# A nanobody against diadenosine hexaphosphate hydrolase

A glutamate in a helix of the target, diadenosine hexaphosphate hydrolase, sits where the nanobody's CDR2 and CDR3 loops meet. All structures and outcomes here are predictions, and none has been checked by experiment.

Target sequence: MATPDFIRTLRASAGNQLLWLPGVTALVFDDEDRVLLGRRSDTGRWALIGGIPDPGEQPAACAVREVYEETAVRCVAERIVLVQALDPVRYDNGDVCQYMDTTFYCRAVGGEARVNDDESLDVGWFSLDALPDLNEFALFRIKQAMSDTVTWFDPTA

Starting nanobody: EVQLVESGGGLVQPGGSLRLSCAASGVTFSTYAAGWFRQAPGKGREFVATHPRPGSDFRTNYADSVKGRFTISRDNAGNSVYLQMNSLRAEDTAVYYCLFEDDLLPTAYPRAVYWGQGTQVTVSS

In silico complex, binder last:
């Protein structure tokens, strides 16, 4: 994902300091309860679709937009699966970000899944019993979406 | 500085065994999954096996082509990952790369992902 313009503007004044940013993740399911995944060009690994809301953009709108931009699939956001503050990320250039992630359960309503951006090698629908290798971030979100319709949050204080 | 040092590659006959090692240093990898990918000549990089972060409830994963023949393991600190490769076949010939990737962060941005330089495995009579 390219760095959004508003982040570049912030970096011009804030330098490498921690930026506390919103983020969204989309769990997109089709009629067969297969999940939509993208294969990243930088690692060759499969991953969930997601991104950063633009200023003024609602989180659900961002999830739907990112799914279309990366995969050409049209979807509707139906519920929030979870909200989670993630650990800080330190980038090679010294920048530090930390994200509040909102993960949405989405239902596919149209379009044929295909590579639709410059950052993907492949896009595909996967049956939940035949998932490719995914990290814990992704697996946890899939598990939560399938276990309960109540929004999850970390209860620890 | 993060360094990944791979070892254990070489030439082996069909049916033979090799054990690959990847030692990581320069940072603590307690939130990282670790694994192996391979690349045969003229092909893309292919998933082989992963081990989740230390203490995870999630399990190891294997490509279908290696299940039952390859075993991934990891030391308790999580800084080294191993691949025991048994019953090797000609189609296992490839450069094998170790990978460390954060298990708890999203994939939407440049992530803390570290690759080794690769070690050649050649299975030939």
């Amino acid at each position: 994902m390219a760095t959004p313009d508003f982040i570049r503007t912030l970096r011009a004044s804030a330098g490498n300091q921690l930026l506390w940013l919103p983020g969204v993740t989309a769990l997109v399911f089709d009629d067969e309860d297969r999940v939509l995944l993208g294969r990243r060009s930088d690692t060759g690994r499969w991953a969930l679709i997601g991104g950063i809301p633009d200023p003024g953009e609602q989180p659900a709108a961002c999830a739907v937009r990112e799914v279309y931009e990366e995969t050409a699939v049209r979807c509707v956001a139906e519920r929030i699966v979870l909200v989670q503050a993630l650990d800080p990320v330190r980038y090679d250039n010294g920048d530090v970000c930390q994200y509040m992630d909102t993960t949405f359960y989405c239902r596919a309503v149209g379009g044929e899944a295909r590579v639709n951006d410059d950052e993907s090698l492949d896009v595909g629908w996967f049956s939940l019993d035949a998932l490719p290798d995914l990290n814990e971030f992704a697996l946890f979100r899939i598990k939560q979406a399938m276990s309960d319709t109540v929004t999850w949050f970390d209860p620890t204080a | 500085e993060v360094q990944l040092v791979e070892s254990g590659g070489g030439l082996v006959q069909p049916g033979g065994s090799l054990r690959l090692s990847c030692a990581a240093s320069g940072v603590t990898f307690s939130t990282y999954a670790a694994g192996w990918f391979r690349q045969a000549p003229g092909k893309g990089r292919e998933f082989v096996a992963t081990h989740p972060r230390p203490g995870s409830d999630f399990r190891t994963n294997y490509a279908d082509s290696v299940k039952g023949r390859f075993t991934i393991s990891r030391d308790n600190a999580g800084n080294s990952v191993y691949l025991q490769m048994n019953s090797l076949r000609a189609e296992d010939t490839a450069v094998y790369y170790c990978l460390f990737e954060d298990d708890l962060l999203p994939t939407a941005y440049p992530r803390a992902v570290y690759w080794g330089q690769g070690t050649q495995v050649t299975v030939s009579s």

Numbering is sequential along each chain, with no antibody scheme applied, so that glutamate is Glu136. Each round tests one or more replacements against the parent, the best design so far.

## CDR3 and the charged patches

What does L104I do in the binder's CDR3? Predicted binding is sharply reduced. Leu104 rests against target Glu136, while the isoleucine variant cannot be placed reliably. Branching closer to the backbone may disturb the loop's shape.

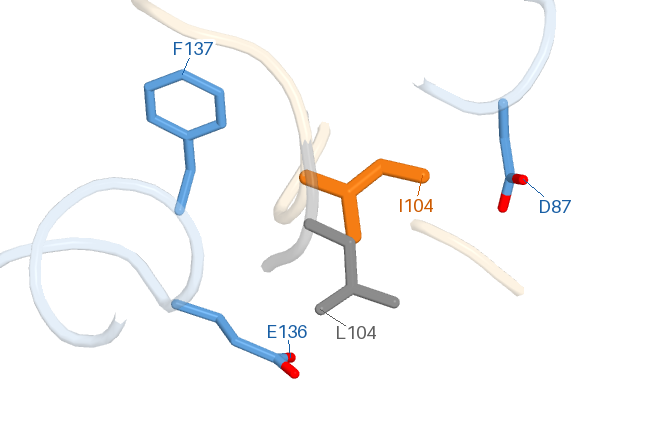
L104I near target Asp87, Glu136 and Phe137, with the old side chain gray, the new one orange and target residues blue. In every panel, a dashed line is a polar contact in that particular model; the text follows the consensus of the predictions, so the two can differ.

How does E101V fare in the same loop? It is expected to hurt badly. Binder Glu101 forms a salt bridge with target Arg45, and valine has no charge to offer. Losing that pairing may be why no dependable complex emerges.

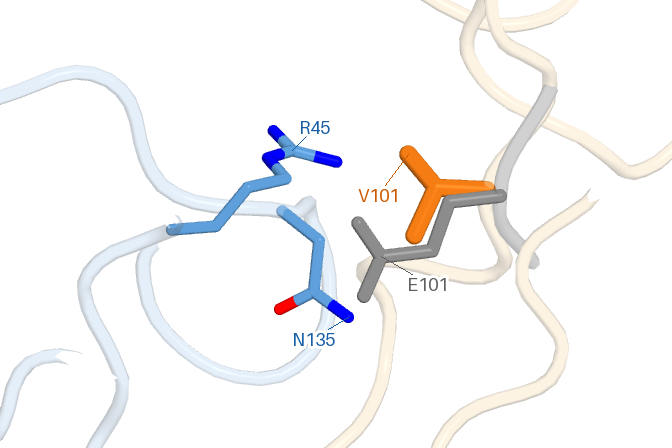
E101V laid onto the parent's pose, beside target Arg45 and Asn135.

What follows from reversing a CDR3 charge with D103K? Predicted affinity decreases steeply. Binder Asp103 hydrogen-bonds to the backbone of target Glu136 and Phe137, despite the glutamate's like charge. Lysine looks complementary but gives no convincing pose, suggesting that local fit outweighs charge.

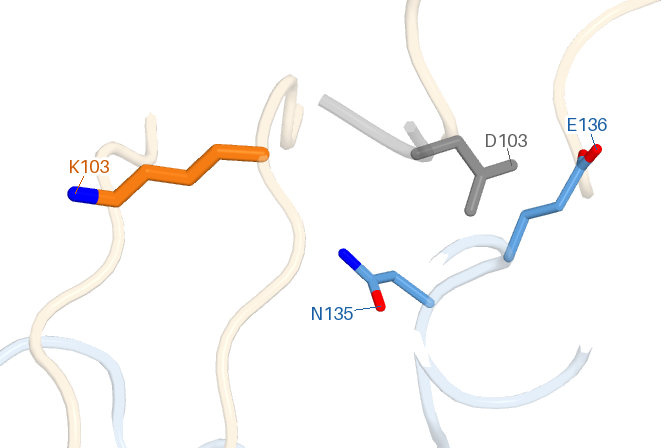
D103K beside target Asn135 and Glu136.

## The far end of CDR3

What happens with P110M? The modelled interaction gets weaker. Binder Pro110 lies against target Tyr91. With flexible methionine the binding position is uncertain, so contacts cannot explain the loss.

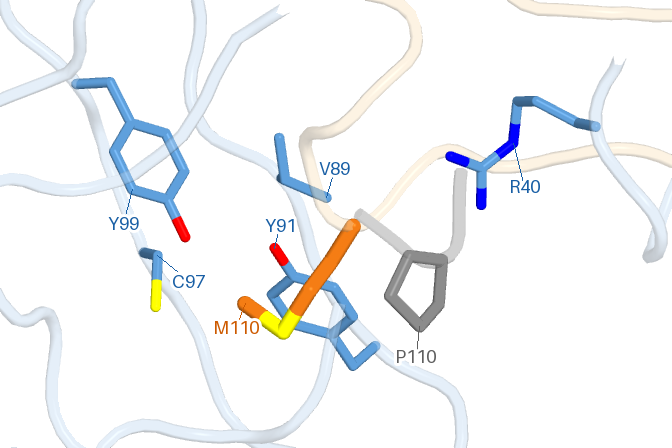
P110M laid onto the parent's pose, near target Val89, Tyr91 and Tyr99.

And next door, with R111Y? The replacement is computed to be unfavorable. Binder Arg111 hydrogen-bonds to target Thr43 but lies near the positive Arg40. Tyrosine removes that like charge, yet the variant has no trustworthy placement; perhaps its rigid ring fits poorly.

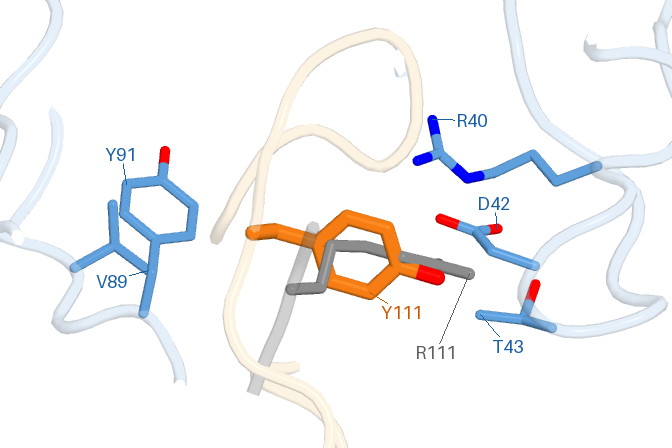
R111Y near target Arg40, Thr43 and Tyr91.

What does enlarging a ring with Y109W do? Predicted binding is greatly reduced. Binder Tyr109 nestles against target Gly51 and Tyr99. The tryptophan variant finds no clear pose, possibly because the space is too tight.

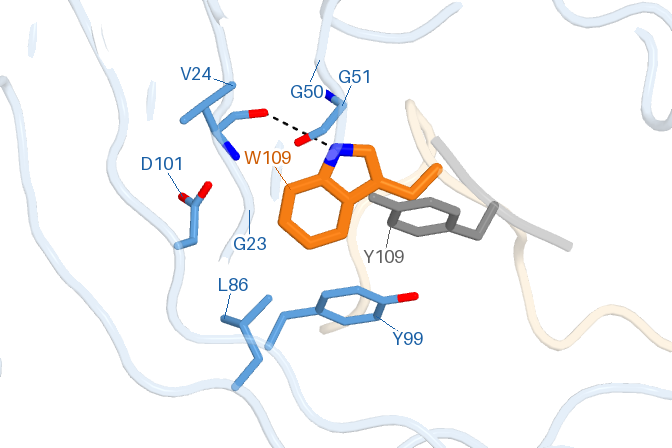
Y109W among target Gly51, Tyr99 and Asp101.

## Around the target's Glu136

How does the smaller side chain of D103S perform in CDR3? It is expected to hurt. Serine keeps the backbone-to-backbone bonds with target Glu136 and Phe137, but loses aspartate's packing and additional bond to the Glu136 backbone. Binder Asp102 also loses its bond to target Asn135. Aspartate may be capping the helix by accepting a hydrogen bond from an exposed backbone amide.

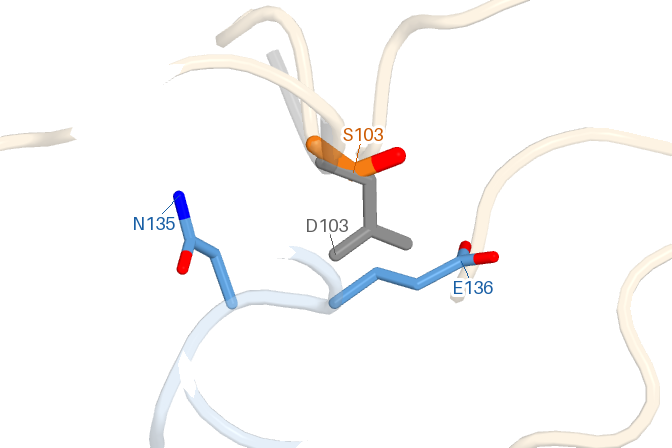
D103S beside target Asn135 and Glu136.

What about R53Y in CDR2? The modelled interaction gets much weaker. Binder Arg53 makes a salt bridge with target Glu136, which neutral tyrosine cannot reproduce. That probably contributes to the variant's lack of a reliable pose.

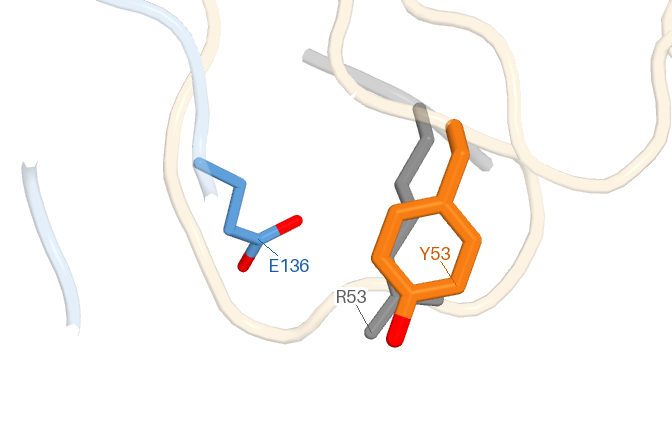
R53Y beside target Glu136.

## CDR3 against the target's strands

What does P110W bring? Predicted affinity increases, and this design becomes the parent. Where proline touches target Tyr91, tryptophan also reaches Val89, Cys97 and Tyr99. Covering this largely hydrophobic patch plausibly outweighs the packing lost between binder Thr107 and target Ala47.

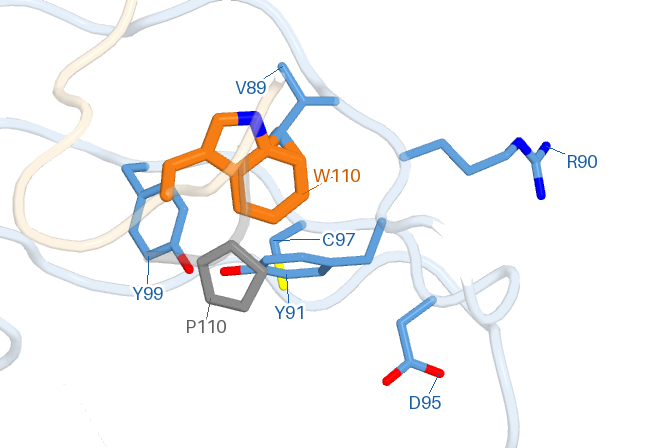
P110W near target Val89, Tyr91, Cys97 and Tyr99, with the old binder laid onto the new pose.

How does T107Y compare? It is computed to be strongly unfavorable. Binder Thr107 only grazes target Arg40, Ala47 and Asn135, whereas tyrosine meets Gly23, Val24, Gly51, Ile52 and Tyr99 and hydrogen-bonds to Asp101. However, the nanobody shifts, separating binder Thr50 from target Asp133 and breaking the bond from binder Arg45 to target Arg39. The local gains seem to cost the wider fit.

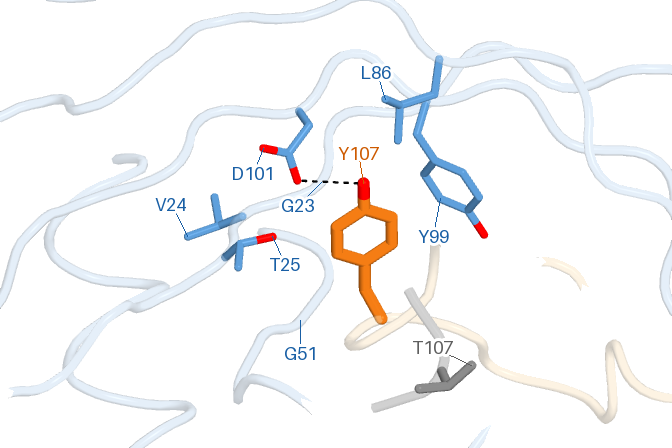
T107Y near target Gly23, Tyr99 and Asp101, with the old binder laid onto the new pose.

## The acidic stretch from target Asp133 to Glu136

What is the effect of T50R in CDR2? Predicted binding is improved, and the replacement is carried forward. Threonine's hydrogen bond to target Asp133 gives way to a salt bridge, with added packing on Asn135. Binder Trp115 gains a bond to the backbone of target Thr43. These gains apparently outweigh the nearby positive charge of target Arg45 and some lost contacts, including the bond from binder Asn61 to Asp133.

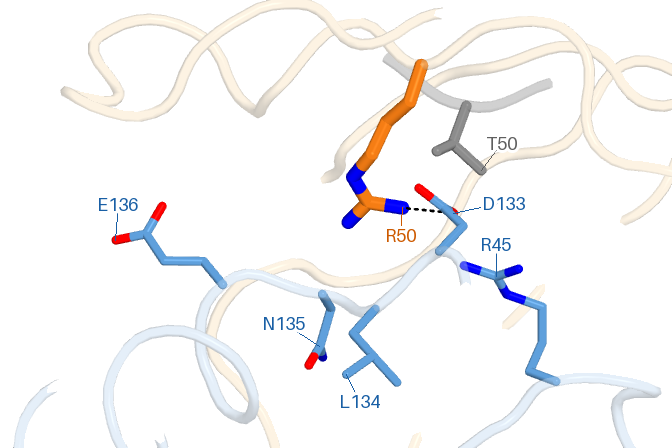
T50R near target Arg45, Asp133 and Asn135.

What if D103E lengthens this CDR3 side chain by one carbon? Predicted affinity decreases sharply. Glutamate keeps the same kinds of contact with target Glu136 and Phe137. Elsewhere some contacts form and others disappear, including binder Trp115's bond to target Thr43, but these changes do not clearly explain so large a drop.

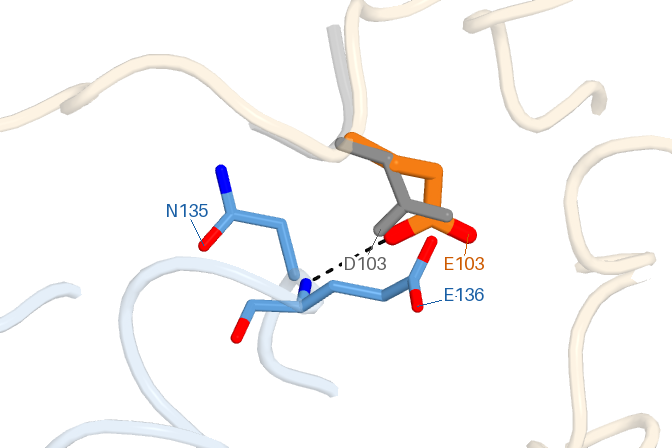
D103E beside target Asn135 and Glu136.

How does D103K behave on the present parent? Again, it is expected to hurt severely. Aspartate's bonded arrangement at target Glu136 and Phe137 gives way to an uncertain pose, consistent with lysine being unable to cap the start of a helix.

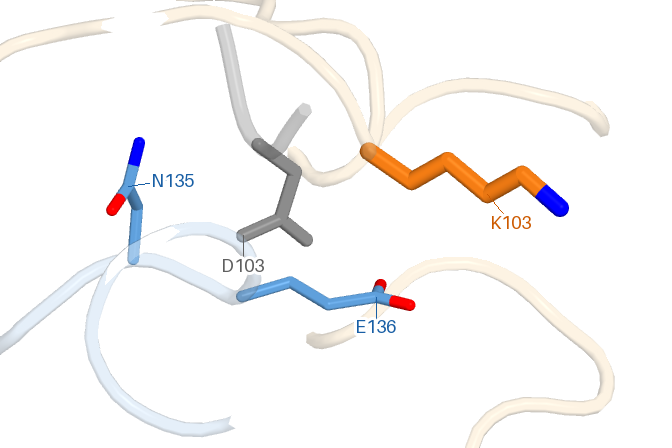
D103K near target Asn135 and Glu136.

## Packing along CDR3 and CDR2

What does A108P do to CDR3? The modelled interaction gets far weaker. Binder Ala108 sits against target Gly50, while the proline variant has no credible placement. Proline restricts the backbone and removes its amide hydrogen, and either could upset the loop.

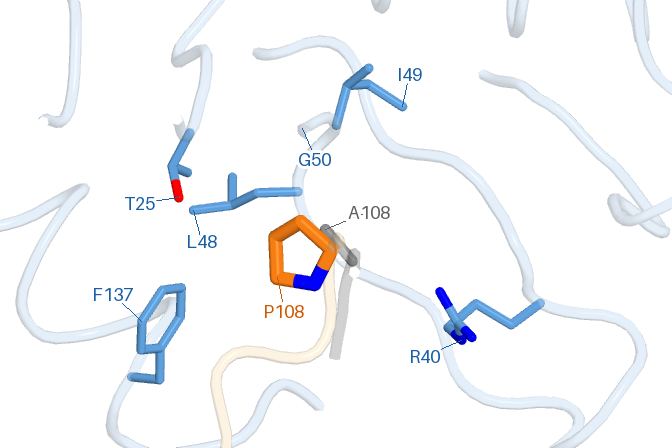
A108P near target Arg40, Ile49 and Gly50.

What happens when W110A and R111S shrink neighboring CDR3 residues together? The pair is computed to be favorable, and both enter the parent. Alanine touches target Tyr99 in place of tryptophan's Val89 and Tyr91. Serine only brushes target Thr43, where arginine packs, and binder Thr107 regains target Ala47. Less bulk or less positive charge near target Arg40 may let the loop settle, but neither replacement can be credited alone.

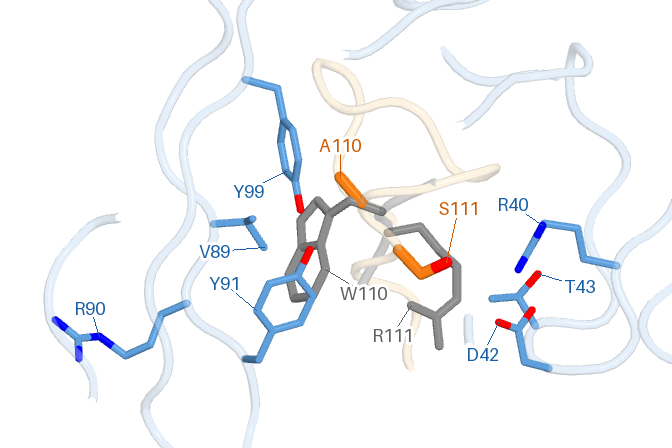
W110A and R111S near target Arg40, Thr43, Tyr91 and Tyr99.

How does F58V fare in CDR2? Predicted binding is essentially unchanged, so the parent stays. Binder Phe58 touches target Glu136 and Leu139, and valine keeps only Glu136. The leucine contact appears to contribute little.

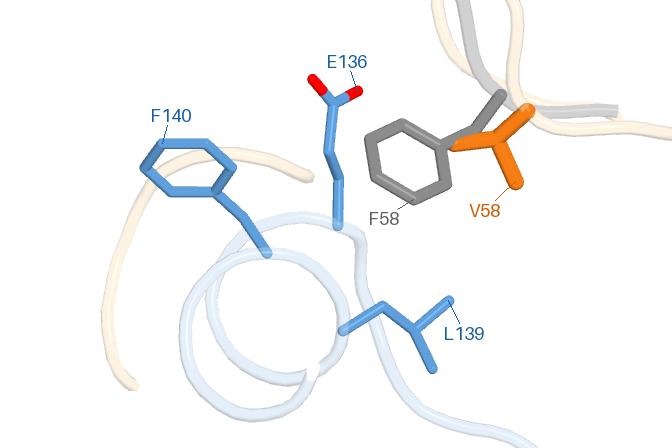
F58V near target Glu136, Leu139 and Phe140.

What comes of placing a ring in CDR3 with D103Y? Predicted binding is heavily reduced. Tyrosine still touches target Glu136 but loses aspartate's hydrogen bonds to the helix backbone, and binder Asp102 loses its bond to target Asn135. A new salt bridge from binder Asp57 to target Lys143 apparently cannot compensate.

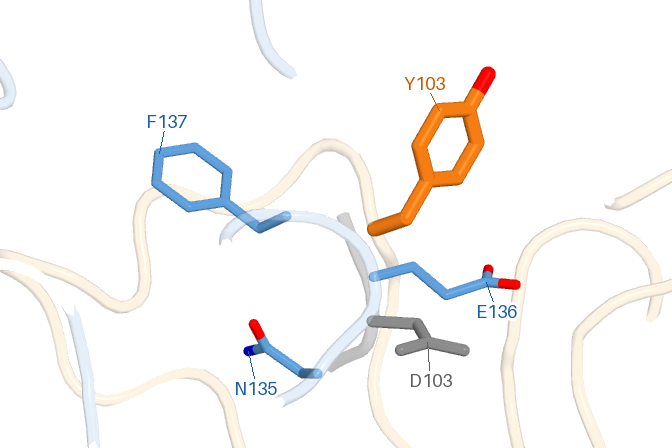
D103Y beside target Asn135, Glu136 and Phe137.

What do T107M and A108M do together in CDR3? Predicted affinity holds about level, and the parent is kept. Binder Met108 adds target Ile49 to the existing Gly50 contact, but Met107 packs more loosely than threonine, and both positions lose backbone bonds to target Arg40. Gains and losses may cancel.

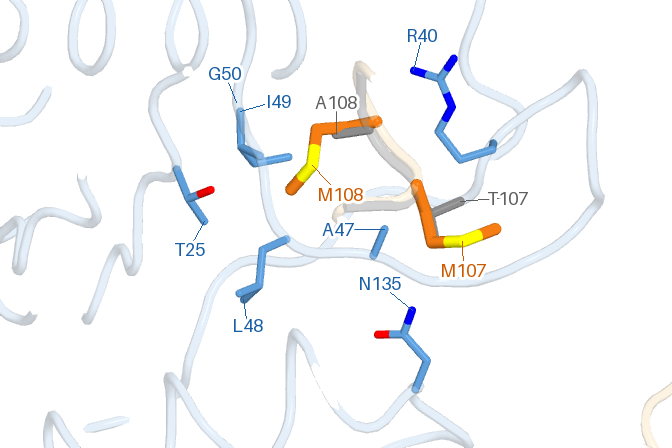
T107M and A108M near target Arg40, Ala47, Ile49 and Gly50.

## The whole interface

The best design carries T50R, P110A (by way of tryptophan) and R111S. Its predicted binding is much improved over the start, and its interface is modelled with confidence.

Final nanobody: EVQLVESGGGLVQPGGSLRLSCAASGVTFSTYAAGWFRQAPGKGREFVARHPRPGSDFRTNYADSVKGRFTISRDNAGNSVYLQMNSLRAEDTAVYYCLFEDDLLPTAYASAVYWGQGTQVTVSS

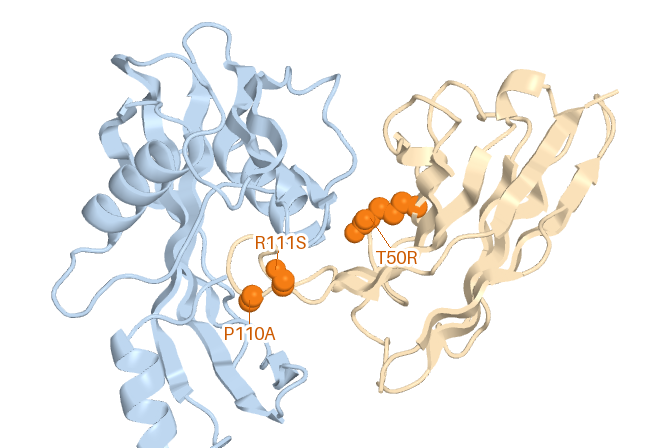
The final complex, with the target pale blue, the binder pale orange and side chains that differ from the start as orange spheres.

The predictions favor a binder with well-placed charges: Arg50 for target Asp133, Arg53 for target Glu136, and Glu101 for target Arg45. At binder position 103 they favor aspartate over serine, glutamate, lysine and tyrosine, probably because its short acidic side chain suits the helix backbone.

For packing in CDR3, they favor Leu104 against target Glu136, Ala108 against Gly50, and Tyr109 against Gly51 and Tyr99. Binder positions 110 and 111 do best as a small pair, alanine and serine, although tryptophan at 110 also beats proline. Valine at 58 and paired methionines at 107 and 108 are tolerated without predicted gain.

The predictions argue against giving up the binder's salt bridges, and against isoleucine at 104, tyrosine at 107 or 111, proline at 108, tryptophan at 109 and methionine at 110. Extra contacts seem worthwhile only when the rest of the interface stays largely in place.